Engineer: What is the target, and where does the binder sit?

Analyst: It is a DUF1877 domain-containing protein from Streptomycetaceae, possibly one domain of it. The site is a mostly helical surface mixing charged and hydrophobic side chains. All structures and binding effects here are a model's predictions, not measurements.

Engineer: The target sequence is MAVTQQFARVAPDHLECCRATALDSPDADPGWDPPVDDTLDTDWALGGLLRYCRARVPDPGLTALLERVIDGDPGGDIGFLDHPGFYDGIDGPPRILSPAAVSDICRALDRVDLDDVLSGLPADPAEAAVACGFGGFKGDVRAYPARHFTATRDFFRSAALLGICMLVWRD

The starting nanobody, numbered sequentially rather than by an antibody scheme, is QVQLQESGGGLVQPGGSLRLSCAASGSISGIYTTGWYRQAPGKQREPVAISDSNGRILYAEPVKGRFTISRDNAQNKVYLQMNSLKPEDTAVYYCWLSGNSRGKVSWGQGTQVTVSS

Predicted starting complex, target first:
């Protein structure tokens, strides 16, 4: 069973609508059905980037940034989303990033020089795949995390511009 | 590498208008997302407007209806038309460009906008 890293940018008013729907629903279903443009699936790429960074990049600030992007912040009173109508329930409940957290993360992501970060990847593709934990990977081991990091950065920038929250989970 | 140069900033009275320009040169890919940030004194840099390669446009809530972003893909320029300016719009305005999926974000040097009586 393969799970991937999921993000959704969401206005607080929309979350309150989902909370109200869950309260009115017989099985507490939040009625989660966001527009496709408000979601992002980054596959396994960010987890692989984090694994590589922990092993080969001596930058605790970058590691902490990636952990916060992947795992979100605690709290936010979003327990109503811990439901089969939101996700498959495999890797723990969704977490949230407040608009302020999203802005902070966006600024930090904008400072990352990904070419510099990835300069330590082994030249041999099989070794590079091992460094990222990509078993049986058949793509470009450098381009794959880079593409998804860039998509993540752009997605956080859009949420920061809109002044809204980010939900993070695996599904 | 991409170089960005802003122009069009200045001093204007409340209610006035300015048009910012940003010229991009250098190793520009054909597909990019671009836009404007601003930084007021003592504050952090914040996004103002985004224009992506597919023509989708997003605005920060404080500027919606007053600012209009546009772009000229043939000349690699992006513009910000700022109308009904307020003192709280006073900031250094930066254009930025996010090219292909592997590079870092490129920033201009910034242009000062001052809205004051």
């Amino acid at each position: 069973m393969a799970v991937t890293q999921q993000f959704a940018r969401v206005a607080p008013d929309h979350l309150e609508c989902c909370r109200a729907t869950a309260l009115d629903s017989p099985d507490a279903d939040p009625g989660w059905d966001p527009p496709v443009d408000d979601t992002l699936d980054t596959d396994w790429a960010l987890g692989g980037l984090l694994r590589y960074c922990r092993a080969r990049v001596p930058d605790p600030g970058l590691t902490a940034l990636l952990e916060r992007v992947i795992d979100g912040d605690p709290g936010g009173d979003i327990g109503f989303l811990d439901h089969p109508g939101f996700y498959d329930g495999i890797d723990g409940p969704p977490r949230i990033l407040s608009p302020a957290a999203v802005s902070d993360i966006c600024r930090a992501l904008d400072r990352v020089d990904l070419d510099d970060v990835l300069s330590g990847l082994p030249a041999d593709p099989a070794e590079a795949a091992v460094a990222c934990g990509f078993g049986g990977f058949k793509g470009d081991v450098r381009a794959y995390p880079a593409r998804h990091f860039t998509a993540t950065r752009d997605f956080f920038r859009s949420a920061a511009l809109l002044g809204i929250c980010m939900l993070v989970w695996r599904d | 590498q991409v170089q960005l140069q802003e122009s069009g900033g200045g001093l204007v009275q409340p209610g006035g208008s300015l048009r910012l320009s940003c010229a991009a040169s250098g190793s520009i890919s054909g597909i990019y997302t671009t836009g404007w940030y601003r930084q007021a004194p003592g504050k952090q840099r914040e996004p103002v407007a985004i224009s992506d390669s597919n023509g989708r446009i997003l605005y920060a809530e404080p500027v919606k209806g007053r600012f209009t972003i546009s772009r000229d893909n043939a000349q690699n320029k992006v513009y910000l038309q700022m109308n009904s300016l307020k003192p709280e719009d006073t900031a250094v305005y930066y254009c930025w460009l996010s090219g292909n999926s592997r590079g870092k974000v490129s920033w201009g040097q910034g242009t000062q906008v001052t809205v004051s009586s």

Each step edits the parent sequence, the best so far. Would you expect Asn100→Gly, in the binder's CDR3, to loosen its hold?

Analyst: Yes, the predicted hold loosens greatly. Asn100 only grazes target Thr150, and the variant has no reliable placement. So faint a contact doesn't explain the loss.

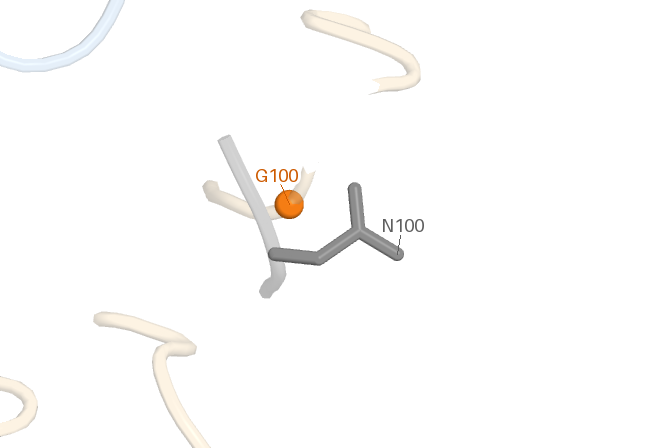
Asn100→Gly, with no target residue near enough to draw; close-ups show old side chains gray, new ones orange and target residues blue. Only one of the repeated predictions is pictured each time, with dashes for its possible hydrogen bonds; a bond that most other predictions lack is treated as absent in the text.

Engineer: True or false: Tyr32→Asn, in CDR1, changes binding very little.

Analyst: False; predicted binding deteriorates. Tyr32 has no lasting target contact, yet the variant's position becomes uncertain. Perhaps the ring supports the binder's own loops.

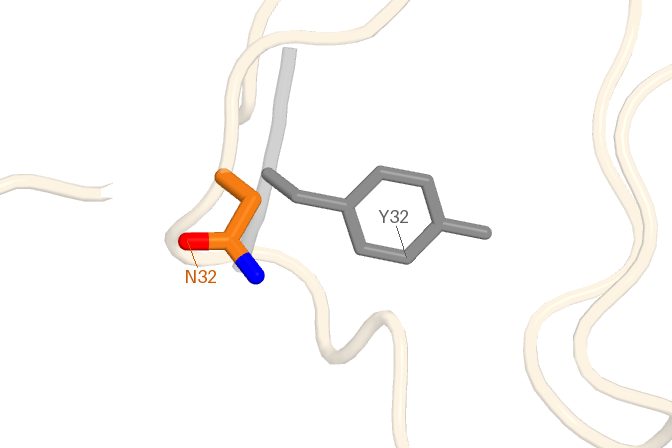
Tyr32→Asn, with no target residue near enough to draw.

Engineer: What is the expected outcome of Ile50→Tyr, in CDR2?

Analyst: Likely much impaired. Ile50 nestles against target Arg157, Ser158 and Leu161, while the tyrosine variant finds no convincing fit. That spot probably suits a compact hydrophobic side chain better than a long ring.

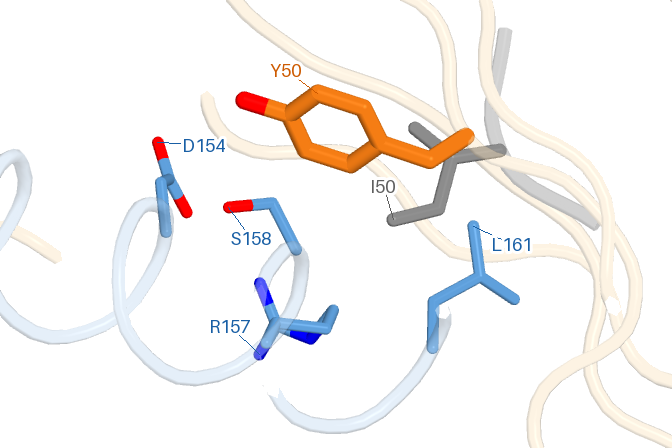
Ile50→Tyr beside target Asp154, Arg157, Ser158 and Leu161.

Engineer: Which binds more tightly, the parent sequence or a variant with Leu58→Met in CDR2 and Ser101→Ala in CDR3?

Analyst: The parent sequence, by prediction. There, Leu58 rests on target Ser158, and the backbone of Ser101 hydrogen-bonds to target Thr150. The variant cannot be placed reliably, and either edit could be responsible.

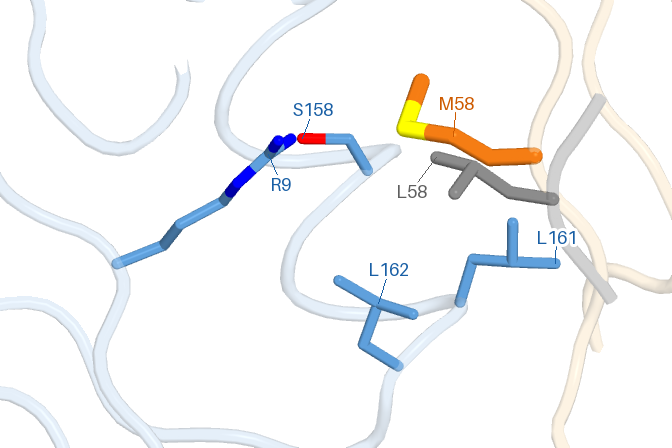
Leu58→Met near target Arg9, Ser158, Leu161 and Leu162.

Engineer: Would you expect Ser98→Pro with Ser101→Lys, both in CDR3, to loosen the hold?

Analyst: Yes, sharply, in the model. Ser98 lightly touches target Thr150, Arg153, Asp154 and Arg157, and Ser101 has its backbone bond. No dependable arrangement replaces these. Proline may distort the loop, or lysine may be unwelcome near target arginines.

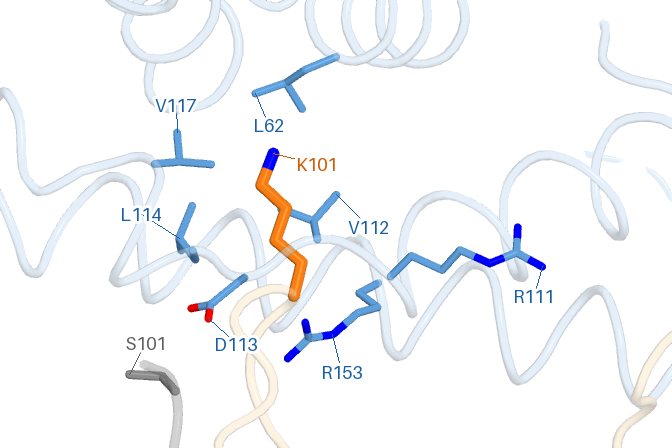
Ser101→Lys, overlaid on the parent's pose, near target Asp113, Leu114 and Arg153.

Engineer: True or false: Asp52→Glu in CDR2 with Ser101→Leu changes binding very little.

Analyst: False; predicted binding improves greatly. Asp52 makes no stable contact, whereas the longer Glu52 just reaches target Ser158. Position 101 trades its backbone bond to Thr150 for glancing contact with target Ala146 and Arg147. These small changes hardly explain the gain or show which edit earns it. Both enter the parent sequence.

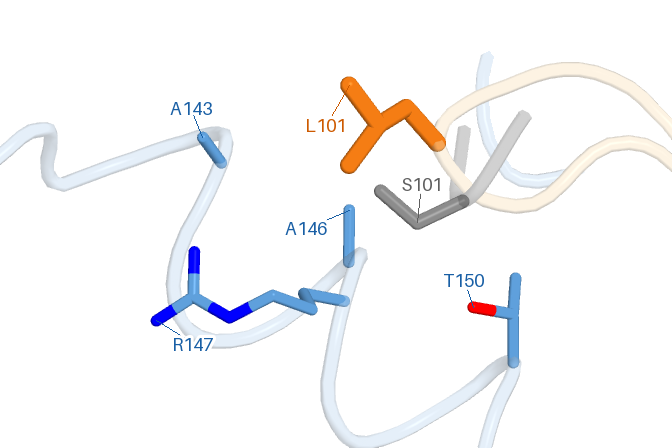
Ser101→Leu near target Ala143, Ala146, Arg147 and Thr150.

Engineer: What do you expect from Trp96→Ile with Leu101→Ile, both in CDR3?

Analyst: Binding is likely impaired. Ile96 still leans on target Arg157, Ile101 keeps leucine's faint contacts, and binder Trp107 newly meets target Asp110. Tryptophan's broad ring may cover arginine better, though neither edit is tested alone.

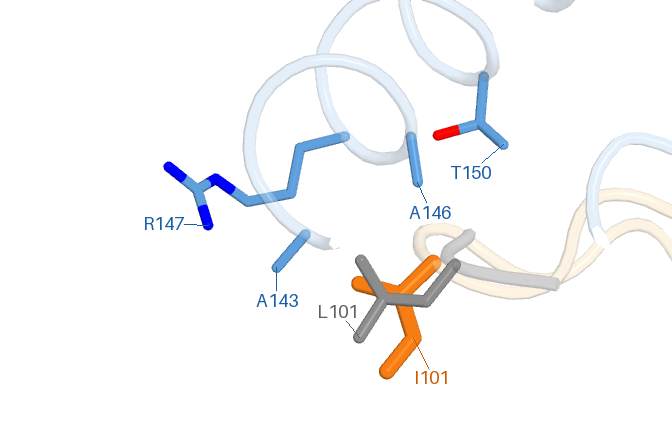
Leu101→Ile near target Ala143, Ala146, Arg147 and Thr150.

Engineer: Which binds more tightly, the parent sequence or Ser98→Arg with Leu101→Phe?

Analyst: The parent sequence, by a wide predicted margin. Ser98 skirts target Arg153, Asp154 and Arg157, and Leu101 brushes Ala146 and Arg147; the variant has no trustworthy pose. An arginine at 98 could crowd and repel the target's arginines, though phenylalanine may contribute.

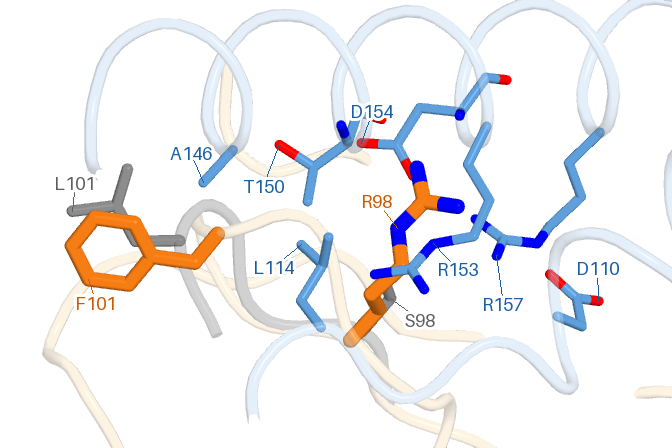
Ser98→Arg and Leu101→Phe, overlaid on the parent's pose, near target Ala146, Arg153, Asp154 and Arg157.

Engineer: Would you expect Arg56→Pro in CDR2 with Leu101→Ile to loosen the hold?

Analyst: Yes, the computed loss is large. Arg56 lies near the like-charged target Arg9, but removing it brings no relief: the variant doesn't settle convincingly. Ile101 keeps a pose in its earlier pairing, so I suspect proline, which may strain CDR2.

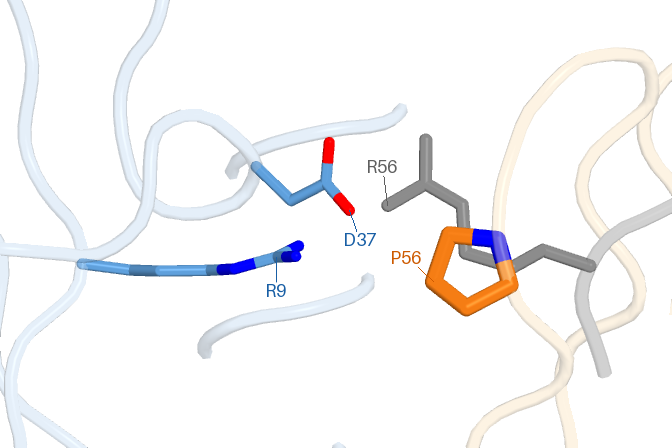
Arg56→Pro near target Arg9 and Asp37.

Engineer: True or false: Gly99→Val with Leu101→Asp, both in CDR3, changes binding very little.

Analyst: True, as modelled. Position 99 still grazes target Thr150, and 101 still grazes Ala146 and Arg147. Accepting a charge suggests that leucine's hydrophobicity matters little here. The parent sequence stays.

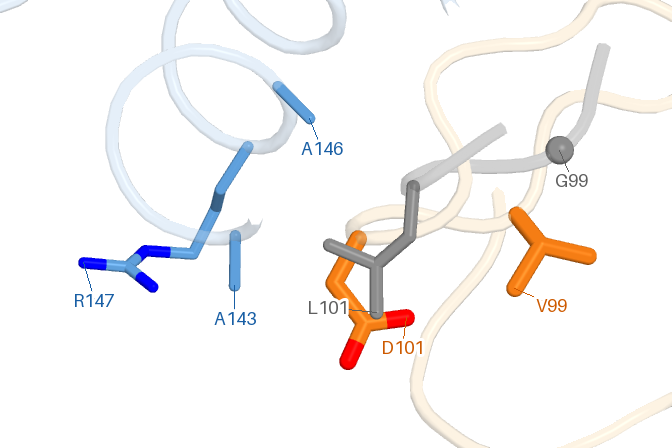
Leu101→Asp and Gly99→Val, with target Ala143, Ala146 and Arg147.

Engineer: What is the expected outcome of Thr33→Ser in CDR1 with Asn100→Gly?

Analyst: Likely improved, and both carry forward. Ser33 keeps threonine's hydrogen bond to target Asp154 without its packing, so the hydroxyl seems to be what counts. Gly100 loses a faint touch on target Arg147 but still skims Thr150. The contacts don't explain the gain. Since Gly100 alone fares badly in the starting design, its effect apparently depends on the surrounding sequence.

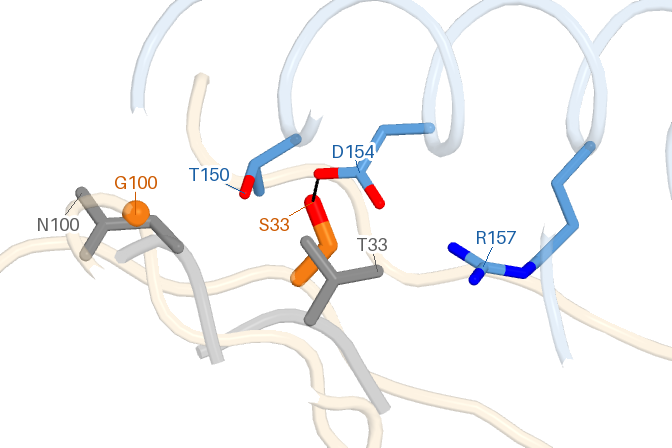
Thr33→Ser and Asn100→Gly, with target Thr150, Asp154 and Arg157.

Engineer: Which binds more tightly, the parent sequence or Leu58→Phe with Leu101→Phe?

Analyst: The parent sequence is predicted to. Phe58 keeps target Ser158 and adds Leu162, while Phe101 brushes only Ala146, losing leucine's light contact with Ala143 and Arg147. Extra packing doesn't guarantee a gain, and either ring might fit awkwardly.

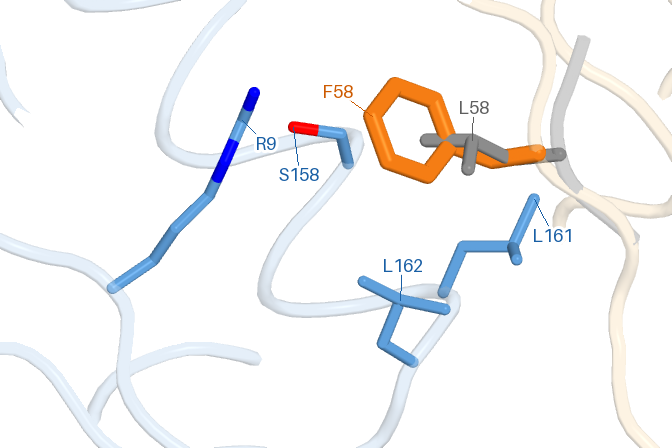
Leu58→Phe near target Arg9, Ser158, Leu161 and Leu162.

Engineer: Would you expect Trp96→Glu with Arg102→Tyr, both in CDR3, to loosen the hold?

Analyst: Yes, the predicted hold is far weaker. Glu96 still lies against target Arg157 and adds a salt bridge, but sits near the like-charged Asp154. Position 102 swaps a graze of target Asp115 for packing on Arg142 and Ala143.

Elsewhere, binder Gly103 gains a backbone bond to Thr150, and binder Lys104 leaves Asp113 to pair with Asp115. Binder Tyr37 loses its hydrogen bond to Asp110, and Ile50 its contact with Ser158. The new contacts apparently cannot offset these losses, though the blame can't be divided between the edits.

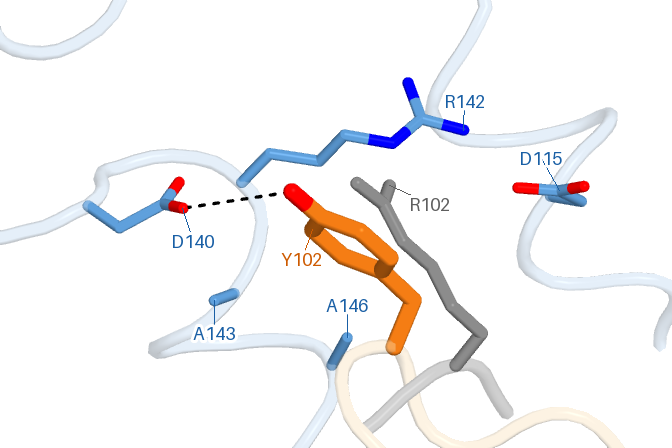
Arg102→Tyr near target Asp115, Asp140, Arg142, Ala143 and Ala146.

Engineer: True or false: Leu101→Gly changes binding very little.

Analyst: False; predicted binding improves, and the edit is kept. Leucine's slight contacts with target Ala143, Ala146 and Arg147 vanish, and glycine makes no persistent ones. The gain belongs to this edit, perhaps because a freer backbone helps CDR3 settle.

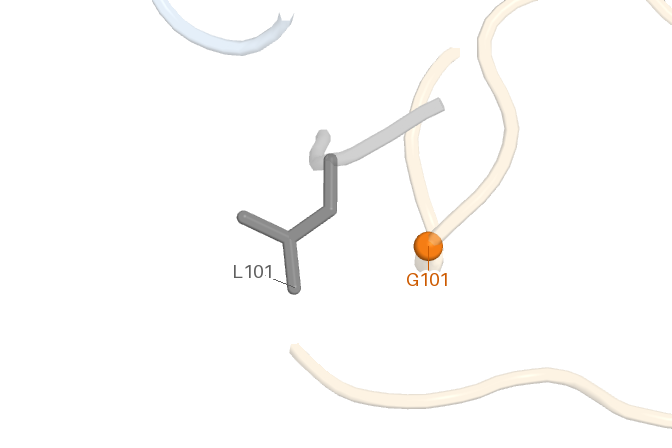
Leu101→Gly, with the old binder overlaid on the new pose and no target residue near enough to draw.

Engineer: What do you expect from Arg56→Thr with Gly99→Phe?

Analyst: Binding is likely much impaired. Arg56, though near target Arg9, forms a salt bridge with target Asp38, and Gly99 skims Thr150. The variant has no credible placement. Losing the bridge or crowding the loop could each be the cause.

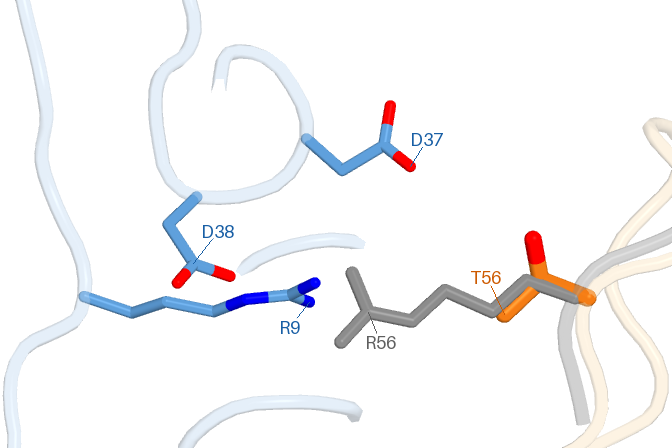
Arg56→Thr near target Arg9, Asp37 and Asp38.

Engineer: Which design is best overall?

Analyst: The one carrying Thr33→Ser, Asp52→Glu, Asn100→Gly and Ser101→Gly. It has a confident modelled interface and is predicted to bind far better than the start: QVQLQESGGGLVQPGGSLRLSCAASGSISGIYSTGWYRQAPGKQREPVAISESNGRILYAEPVKGRFTISRDNAQNKVYLQMNSLKPEDTAVYYCWLSGGGRGKVSWGQGTQVTVSS

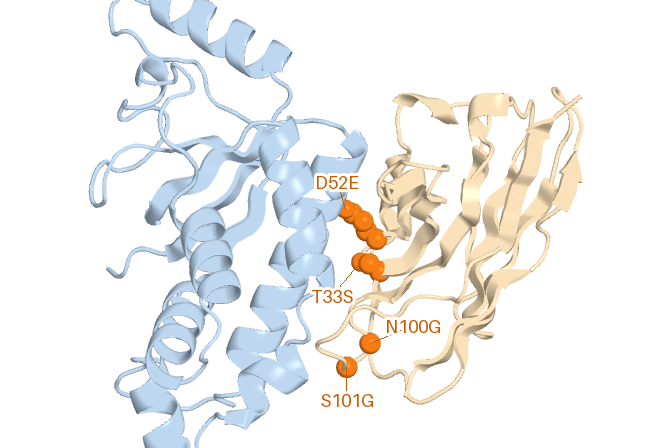
The final complex, with the target pale blue, the binder pale orange and side chains that differ from the start as orange spheres.

Engineer: What does this target want from a binder?

Analyst: The predictions favor surrounding target Arg157 with aromatic Tyr37 and Trp96 and compact, hydrophobic Ile50. Binder Pro47 and Ile50 cover target Leu161, and Leu58 rests on Ser158. Small hydroxyl side chains at binder 33 and 98 hydrogen-bond to target Asp154. Binder Glu52 pairs with Arg9 and bonds to Ser158, while Arg56 pairs with Asp38.

The framework contributes too: Gln44 bonds to target Arg107, and Tyr37 and Trp107 engage Asp110. In CDR3, Gly103's backbone bonds to target Leu114, Asp115 and Arg153, with Lys104 against Asp113 and Val105 against Arg153. Glycine is favored at 101 and, in this context, accepted at 100.

The predictions disfavor tyrosine at 50 and asparagine at 32. Less certainly, because those edits come in pairs, they argue against replacing Trp96, Arg56 or Leu58, putting proline or arginine at 98, or adding rings at 99, 101 or 102.